The target is an ATP-grasp domain-containing protein from Streptomyces, possibly a single domain of it.

Target sequence: MEFAAEHGWPLFVKPARAGSSIGITKVEDPADLDEAIEEARRHDPKVIVEALLRGREIECGVLEYEDGARASLPAEIPPVSSHSFYDFEAKYIDSAAGIVPARLTEEQTRRVQELAVAAFEAASCEGLVRADFFLLDSGEFVINEINTMPGFTPISMYPRMWQESGVSYPELVDRLLQAALRRSTGLR

The starting design is a 65-residue minibinder: SDEPALEFMKALADAIKELYESGGASKSLRDISYEDDDDGYRIKFSYNGVELLLENGELYIEDDD

Backbone model:
Amino acid sequence: MEFAAEHGWPLFVKPARAGSSIGITKVEDPADLDEAIEEARRHDPKVIVEALLRGREIECGVLEYEDGARASLPAEIPPVSSHSFYDFEAKYIDSAAGIVPARLTEEQTRRVQELAVAAFEAASCEGLVRADFFLLDSGEFVINEINTMPGFTPISMYPRMWQESGVSYPELVDRLLQAALRRSTGLR
Amino acid sequence: SDEPALEFMKALADAIKELYESGGASKSLRDISYEDDDDGYRIKFSYNGVELLLENGELYIEDDD
């Protein structure tokens, strides 16, 4: 299968109509792929194969200014240990454990900032997003998610990235309101 | 169109609420009052002396009486 050669391992093999985790197999060894497909087919004639992207998790804030979108310094989310992999623990780690600025070269920082702004513009976002990336071992950034409602407590990653970039928490809120007022009265 | 703008207004409402709850103040953003329930949210505040209402994804200037 060329999908695994392009995207790497492990893969998740699941029935197309998986409303639950029934018939889902994590495949770490190519030799096990055929069996995983047969298991998924017991539950649905259509089977989906998904790659698990691996790499350092990098986040970058984007904020709408009157002359265009701008990116913050990026943050890095350290890996979660396997025994703490629950949704609420992942949320806790995201809010508490992030490193700002991410430990990137200047070139990598510029690159992810460019990609974050490009994603904001390509998706026709408004006001703010947090753009989430994987930095692969190859050195490439792959966008994972665009989050239009990032956490906004004073210790959340989005405000922290802006504070490290020289935009204080109250100033950040003022800039969001200014962006909203420009859209409500028309952009001039 | 409408969906990105609505998402942004929800994020703005959250940001203003969090500023208020943190005890923070902006130089220009004052007198925040906040209500929400199962049906939506309502935030009133003064911005540079102009009274504003942010209600369920829409931003209004409060009219004089």

The site on the target is a largely hydrophobic helix running from Tyr169 to Leu181, together with strand residue Leu128 and loops around Glu126, Thr148 to Pro154, and Leu187. The binder lies across it mainly with its first helix, supported by its strands. All structures and effects on binding described here are inferred by computation, not observed.

Trial 1 combines E7Q, S22V and A25L. According to the structural model, binding is essentially unaffected. Binder Gln7 still touches target Thr148 but lacks the glutamate's hydrogen bond, Val22 meets target Pro154 as serine did, and Leu25 finds no lasting partner. The starting design remains the current lead.

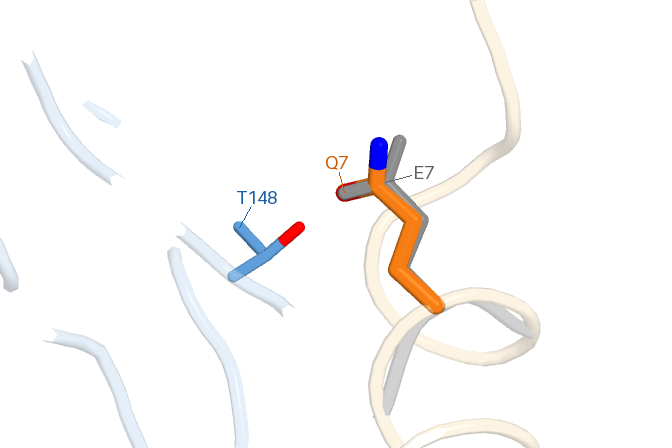
E7Q beside target Thr148, with the old side chain gray, the new one orange and target residues blue. These views use one predicted model apiece and draw its polar contacts as dashes; the description keeps to bonds found in a majority of the models.

What F8Y, G24E and L29I produce in trial 2 is much weaker predicted binding. In the first helix, Tyr8 hydrogen-bonds to the backbone of target Leu176 and Ala180 but loses the phenylalanine's contacts with Glu126, Ala179 and Arg183. Binder Glu24 stays clear of the target, and Ile29 settles against target Leu177. The loss cannot be assigned to one mutation from this trial.

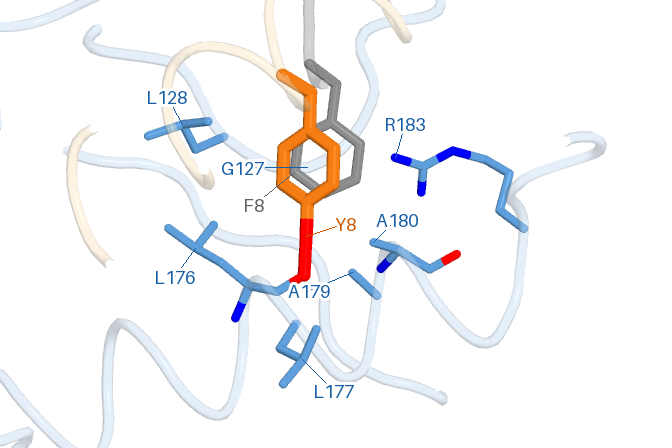
F8Y among target Gly127, Leu128, Leu176 and Ala180.

Trial 3 makes one change to the binder's second helix, G24L. The computed outcome is an improvement in binding. Glycine had no steady contact, whereas leucine reaches target Pro154 and Tyr169, probably covering their nonpolar rings. Binder Ser28 also gains a hydrogen bond to target Asp174. This design becomes the current lead.

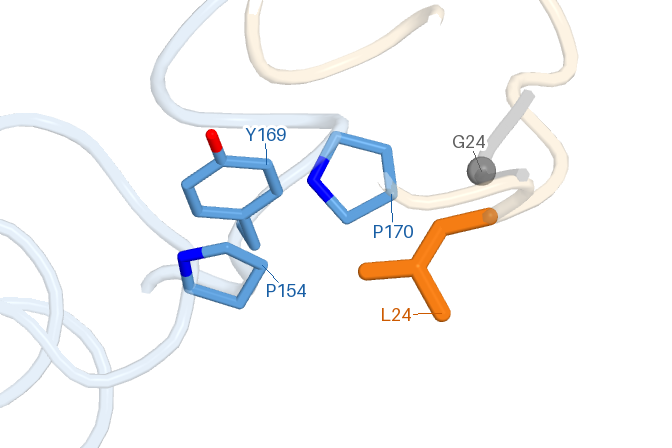
G24L with target Pro154, Tyr169 and Pro170.

In trial 4, the model indicates that F8Y alone sharply decreases binding. Tyrosine occupies much the same pocket as phenylalanine, lined by target Gly127, Leu128, Leu176 and Ala180, and again bonds to the backbone. Those bonds apparently do not repay the cost of fitting a hydroxyl into a snug, mostly nonpolar space. This mutation could account for the loss in trial 2.

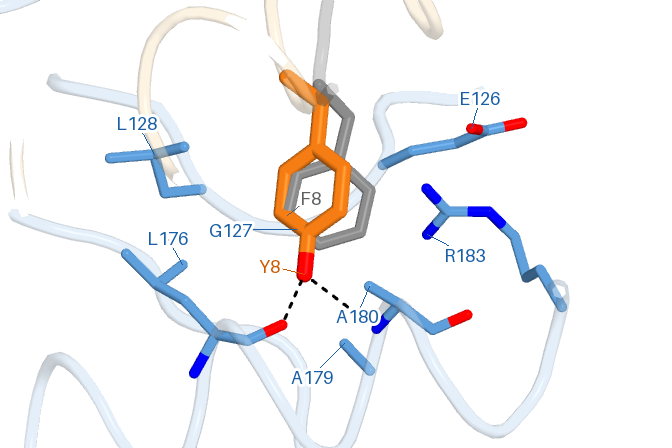
F8Y with target Glu126, Leu128, Leu176 and Ala180.

Trial 5 brings together L19Y, L59G and Y60F, and yields far weaker modelled binding. Tyr19, in the first helix, trades contact with target Tyr169 for a hydrogen bond to Asp174. On the binder's fourth strand, Gly59 gives up target Leu181 and only grazes Leu187, while Phe60 loses target Arg188. Stripping this strand's contacts may matter, but the effects are not separated.

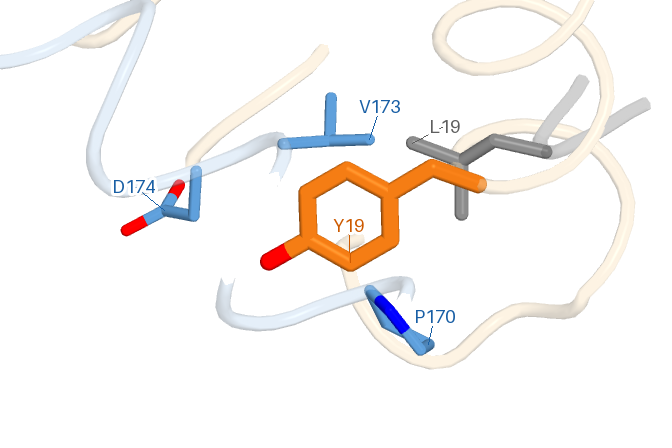
L19Y near target Pro170, Val173 and Asp174, with the old binder laid onto the new pose.

The change in trial 6 is E7R, in the first helix. The predicted result is better binding. Glutamate rested against target Thr148, while arginine only brushes Thr148 and Met149, so the contacts do not explain the gain. The current lead now carries G24L and E7R.

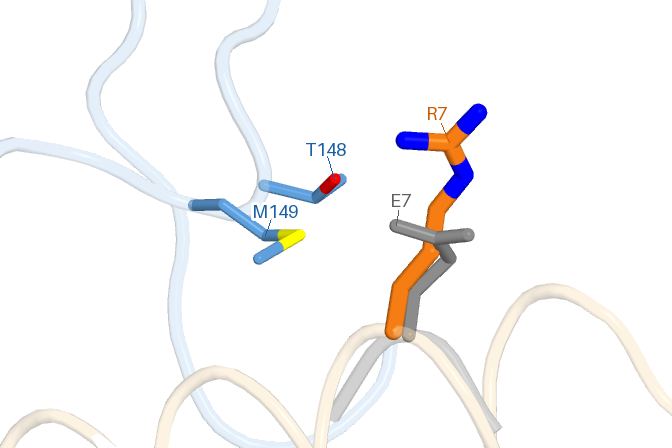
E7R beside target Thr148 and Met149.

According to the model, L12I, E18A and I61Y in trial 7 greatly decrease binding. Binder Ile12 keeps target Leu176 but exchanges Leu177 for Ala180. Ala18 hardly reaches target Phe152 and Thr153, which the longer glutamate lay against, and Tyr61 retains target Leu187. Either change in the first helix could loosen the fit, though neither is tested alone.

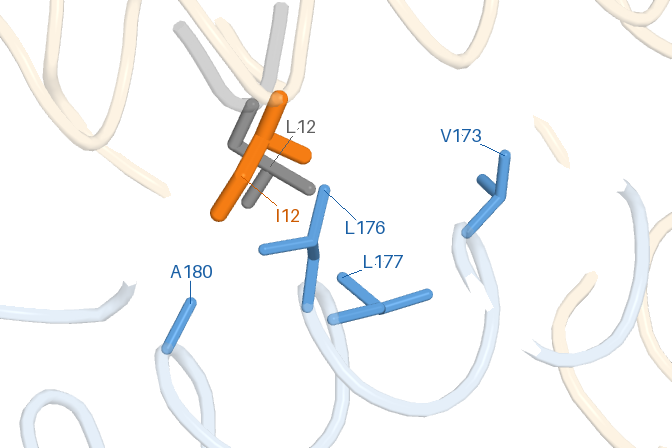
L12I with target Val173, Leu176, Leu177 and Ala180.

What L24Q produces in trial 8 is much weaker computed binding. The binder's leucine sat against target Tyr169, but glutamine merely skims Pro170. A polar amide is probably a poor replacement for hydrocarbon on this patch, in keeping with the gain from leucine in trial 3.

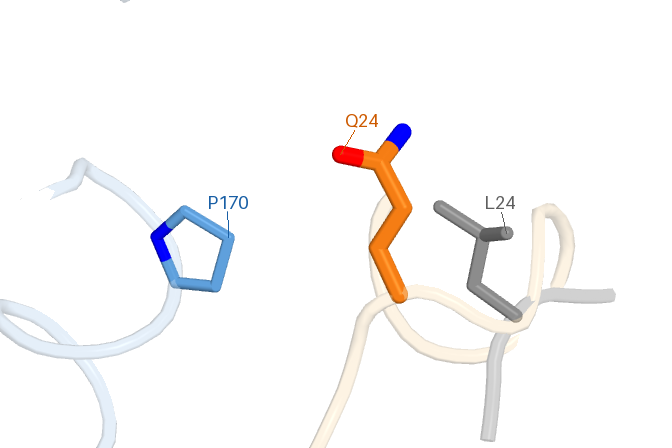
L24Q near target Pro170, with the old binder laid onto the new pose.

Trial 9 introduces F8L, and the modelled outcome is a decline in binding. Leucine keeps target Gly127, Ala179, Ala180 and Arg183 but loses Glu126, Leu128 and Leu176. Taken with the tyrosine result, this suggests a pocket that needs the reach of a ring without an added hydroxyl.

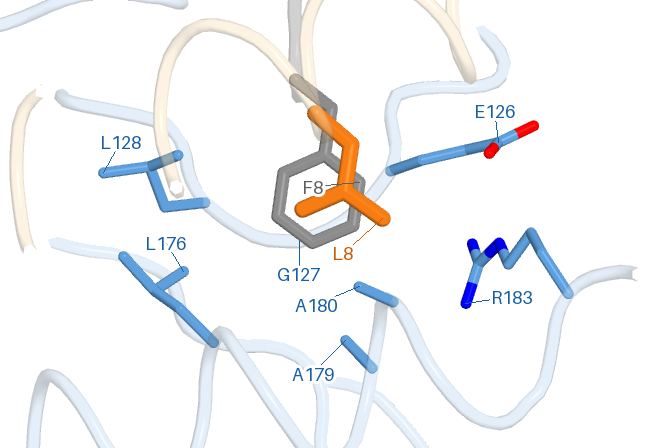
F8L among target Gly127, Leu128, Leu176 and Ala180.

In trial 10, the model has A25M strongly decreasing binding. Alanine in the second helix only grazed target Pro170, whereas methionine lies against both Pro170 and Asp174, and binder Phe8 loses target Arg183. The contacts leave so large a drop unexplained. Bulk alone seems insufficient, since leucine here was part of a neutral combination in trial 1.

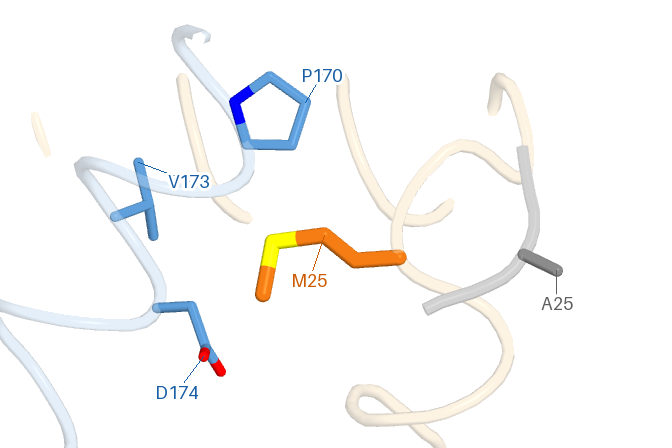
A25M with target Pro170, Val173 and Asp174, with the old binder laid onto the new pose.

Trial 11 combines P4A, S28I and N48R, which together give tighter predicted binding. Binder Ala4 touches target Glu126 as proline did. Ile28 replaces serine's hydrogen bond to target Asp174 with packing across Pro170, Val173 and Asp174, and loop residue Arg48 newly reaches target Gln178. Binder Leu24 shifts from target Tyr169 to Pro170. Wider coverage of the target helix may explain the gain, though no single mutation can be credited. The current lead takes on all three.

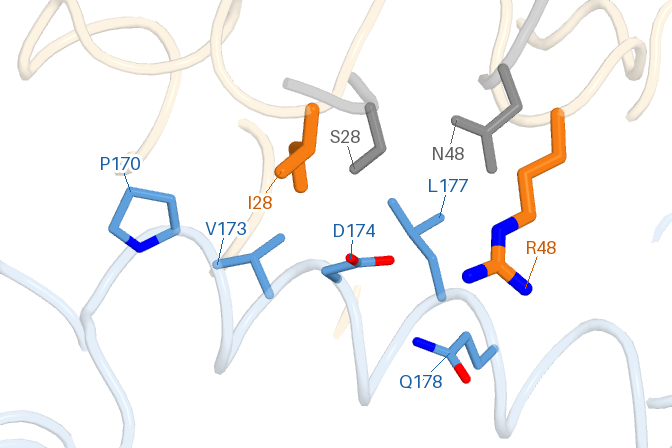
S28I and N48R with target Pro170, Val173, Asp174 and Gln178.

Trial 12 changes the binder by A15T, S22N and L24F. The computed outcome is a steep decline in binding. Binder Thr15 keeps target Phe152, Asn22 loses serine's faint contacts, and Phe24 lies on target Pro154 and Tyr169 in place of Pro170. Binder Leu12 and Ile16 lose target Leu176 and Leu177 respectively, suggesting that the combination unsettles the first helix.

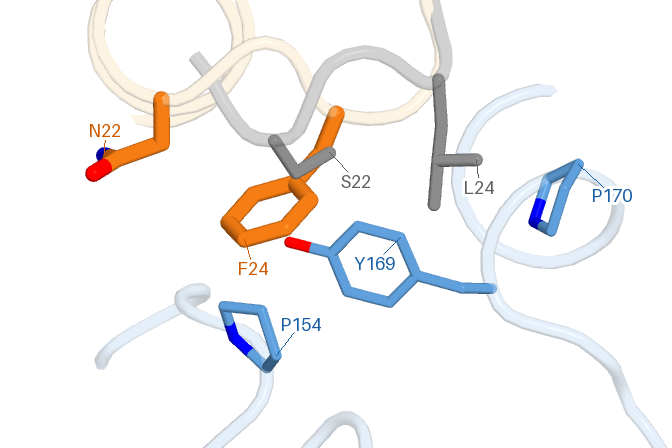
L24F and S22N near target Pro154, Tyr169 and Pro170.

According to the model, R7L, E18Q and L52I in trial 13 leave binding about the same. Each keeps its predecessor's partners on the target: Leu7 meets Thr148, Gln18 meets Phe152 and Thr153, and Ile52 grazes Leu177. Charge therefore appears dispensable at binder positions 7 and 18, at least in this combination. The current lead is kept.

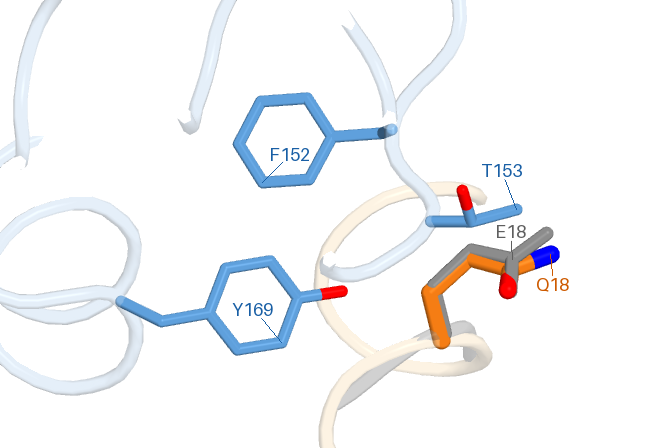
E18Q with target Phe152, Thr153 and Tyr169.

What A15Y produces in trial 14 is weaker modelled binding. Alanine touched only target Phe152, while tyrosine also reaches Leu128, Met149 and Leu176 and hydrogen-bonds to the backbone of Pro150. However, binder Glu18 loses target Phe152 and Thr153, and Ile16 loses Leu177. The large ring may gain its contacts by displacing its neighbors.

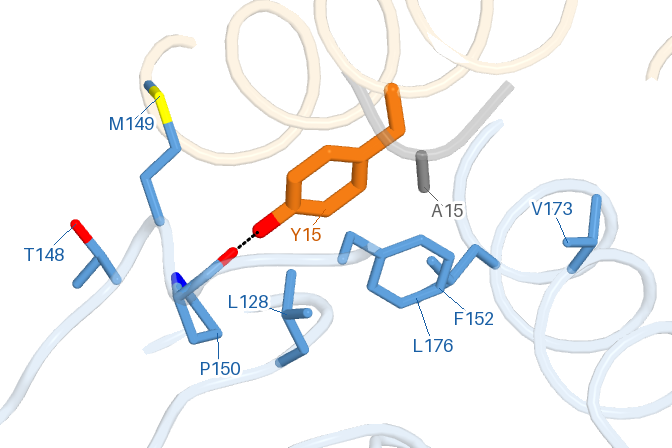
A15Y among target Leu128, Met149, Pro150, Phe152 and Leu176.

Trial 15 makes the mutation D14M in the first helix, with no appreciable change in predicted binding. Aspartate lightly touched target Pro150 and Phe152, and methionine rests on Met149 instead. This position seems peripheral, and the mutation is not kept.

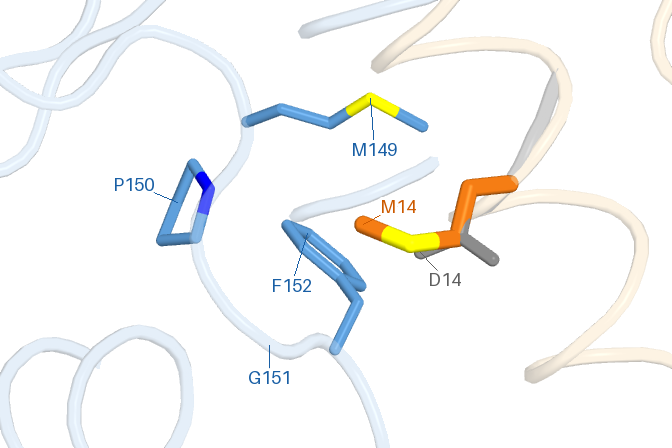
D14M beside target Met149, Pro150 and Phe152.

In trial 16, the model indicates that L19V decreases binding. The binder's leucine spanned target Tyr169, Pro170 and Val173, but the shorter valine reaches only Val173. Tyrosine also lost Tyr169 in trial 5, so leucine's length and shape probably suit this spot.

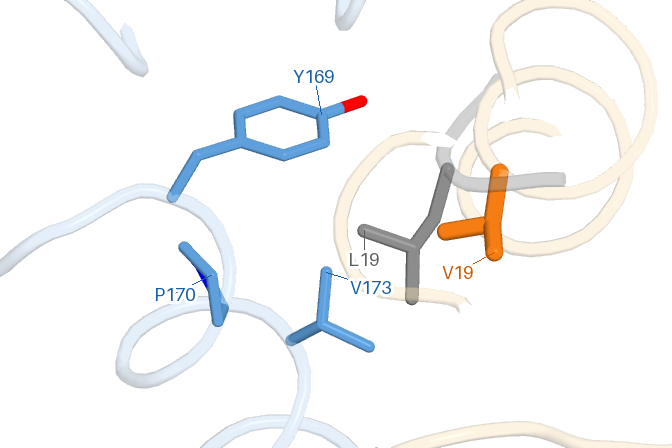
L19V with target Tyr169, Pro170 and Val173.

The best design overall comes from trial 11 and carries P4A, E7R, G24L, S28I and N48R. It is predicted to bind far better than the starting design, with a confidently modelled interface.

Final sequence: SDEAALRFMKALADAIKELYESGLASKILRDISYEDDDDGYRIKFSYRGVELLLENGELYIEDDD

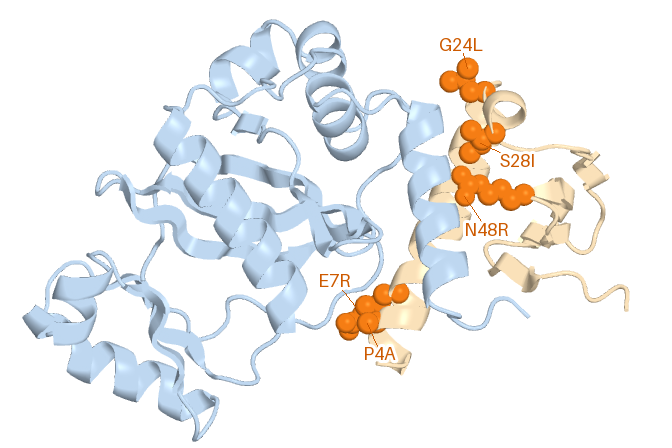
The final complex, with the target pale blue, the binder pale orange and side chains that differ from the start as orange spheres.

For this target, the predictions favor closely fitted nonpolar side chains along its helix. The clearest preferences in the binder are phenylalanine at position 8, in the pocket by target Leu128, Leu176 and Ala180, and leucines at 19 and 24, near target Tyr169 and Pro170. Alanine suits positions 15 and 25, and arginine outperforms glutamate at 7 for unclear reasons. Ala4, Ile28 and Arg48 are supported as a group. Combined mutations also argue, less firmly, for keeping Leu12, Leu59 and a long side chain at 18.

The predictions disfavor tyrosine or leucine at 8, tyrosine at 15, valine at 19, glutamine at 24 and methionine at 25. New hydrogen bonds and extra contacts do not reliably help here, particularly when they come at the expense of existing packing.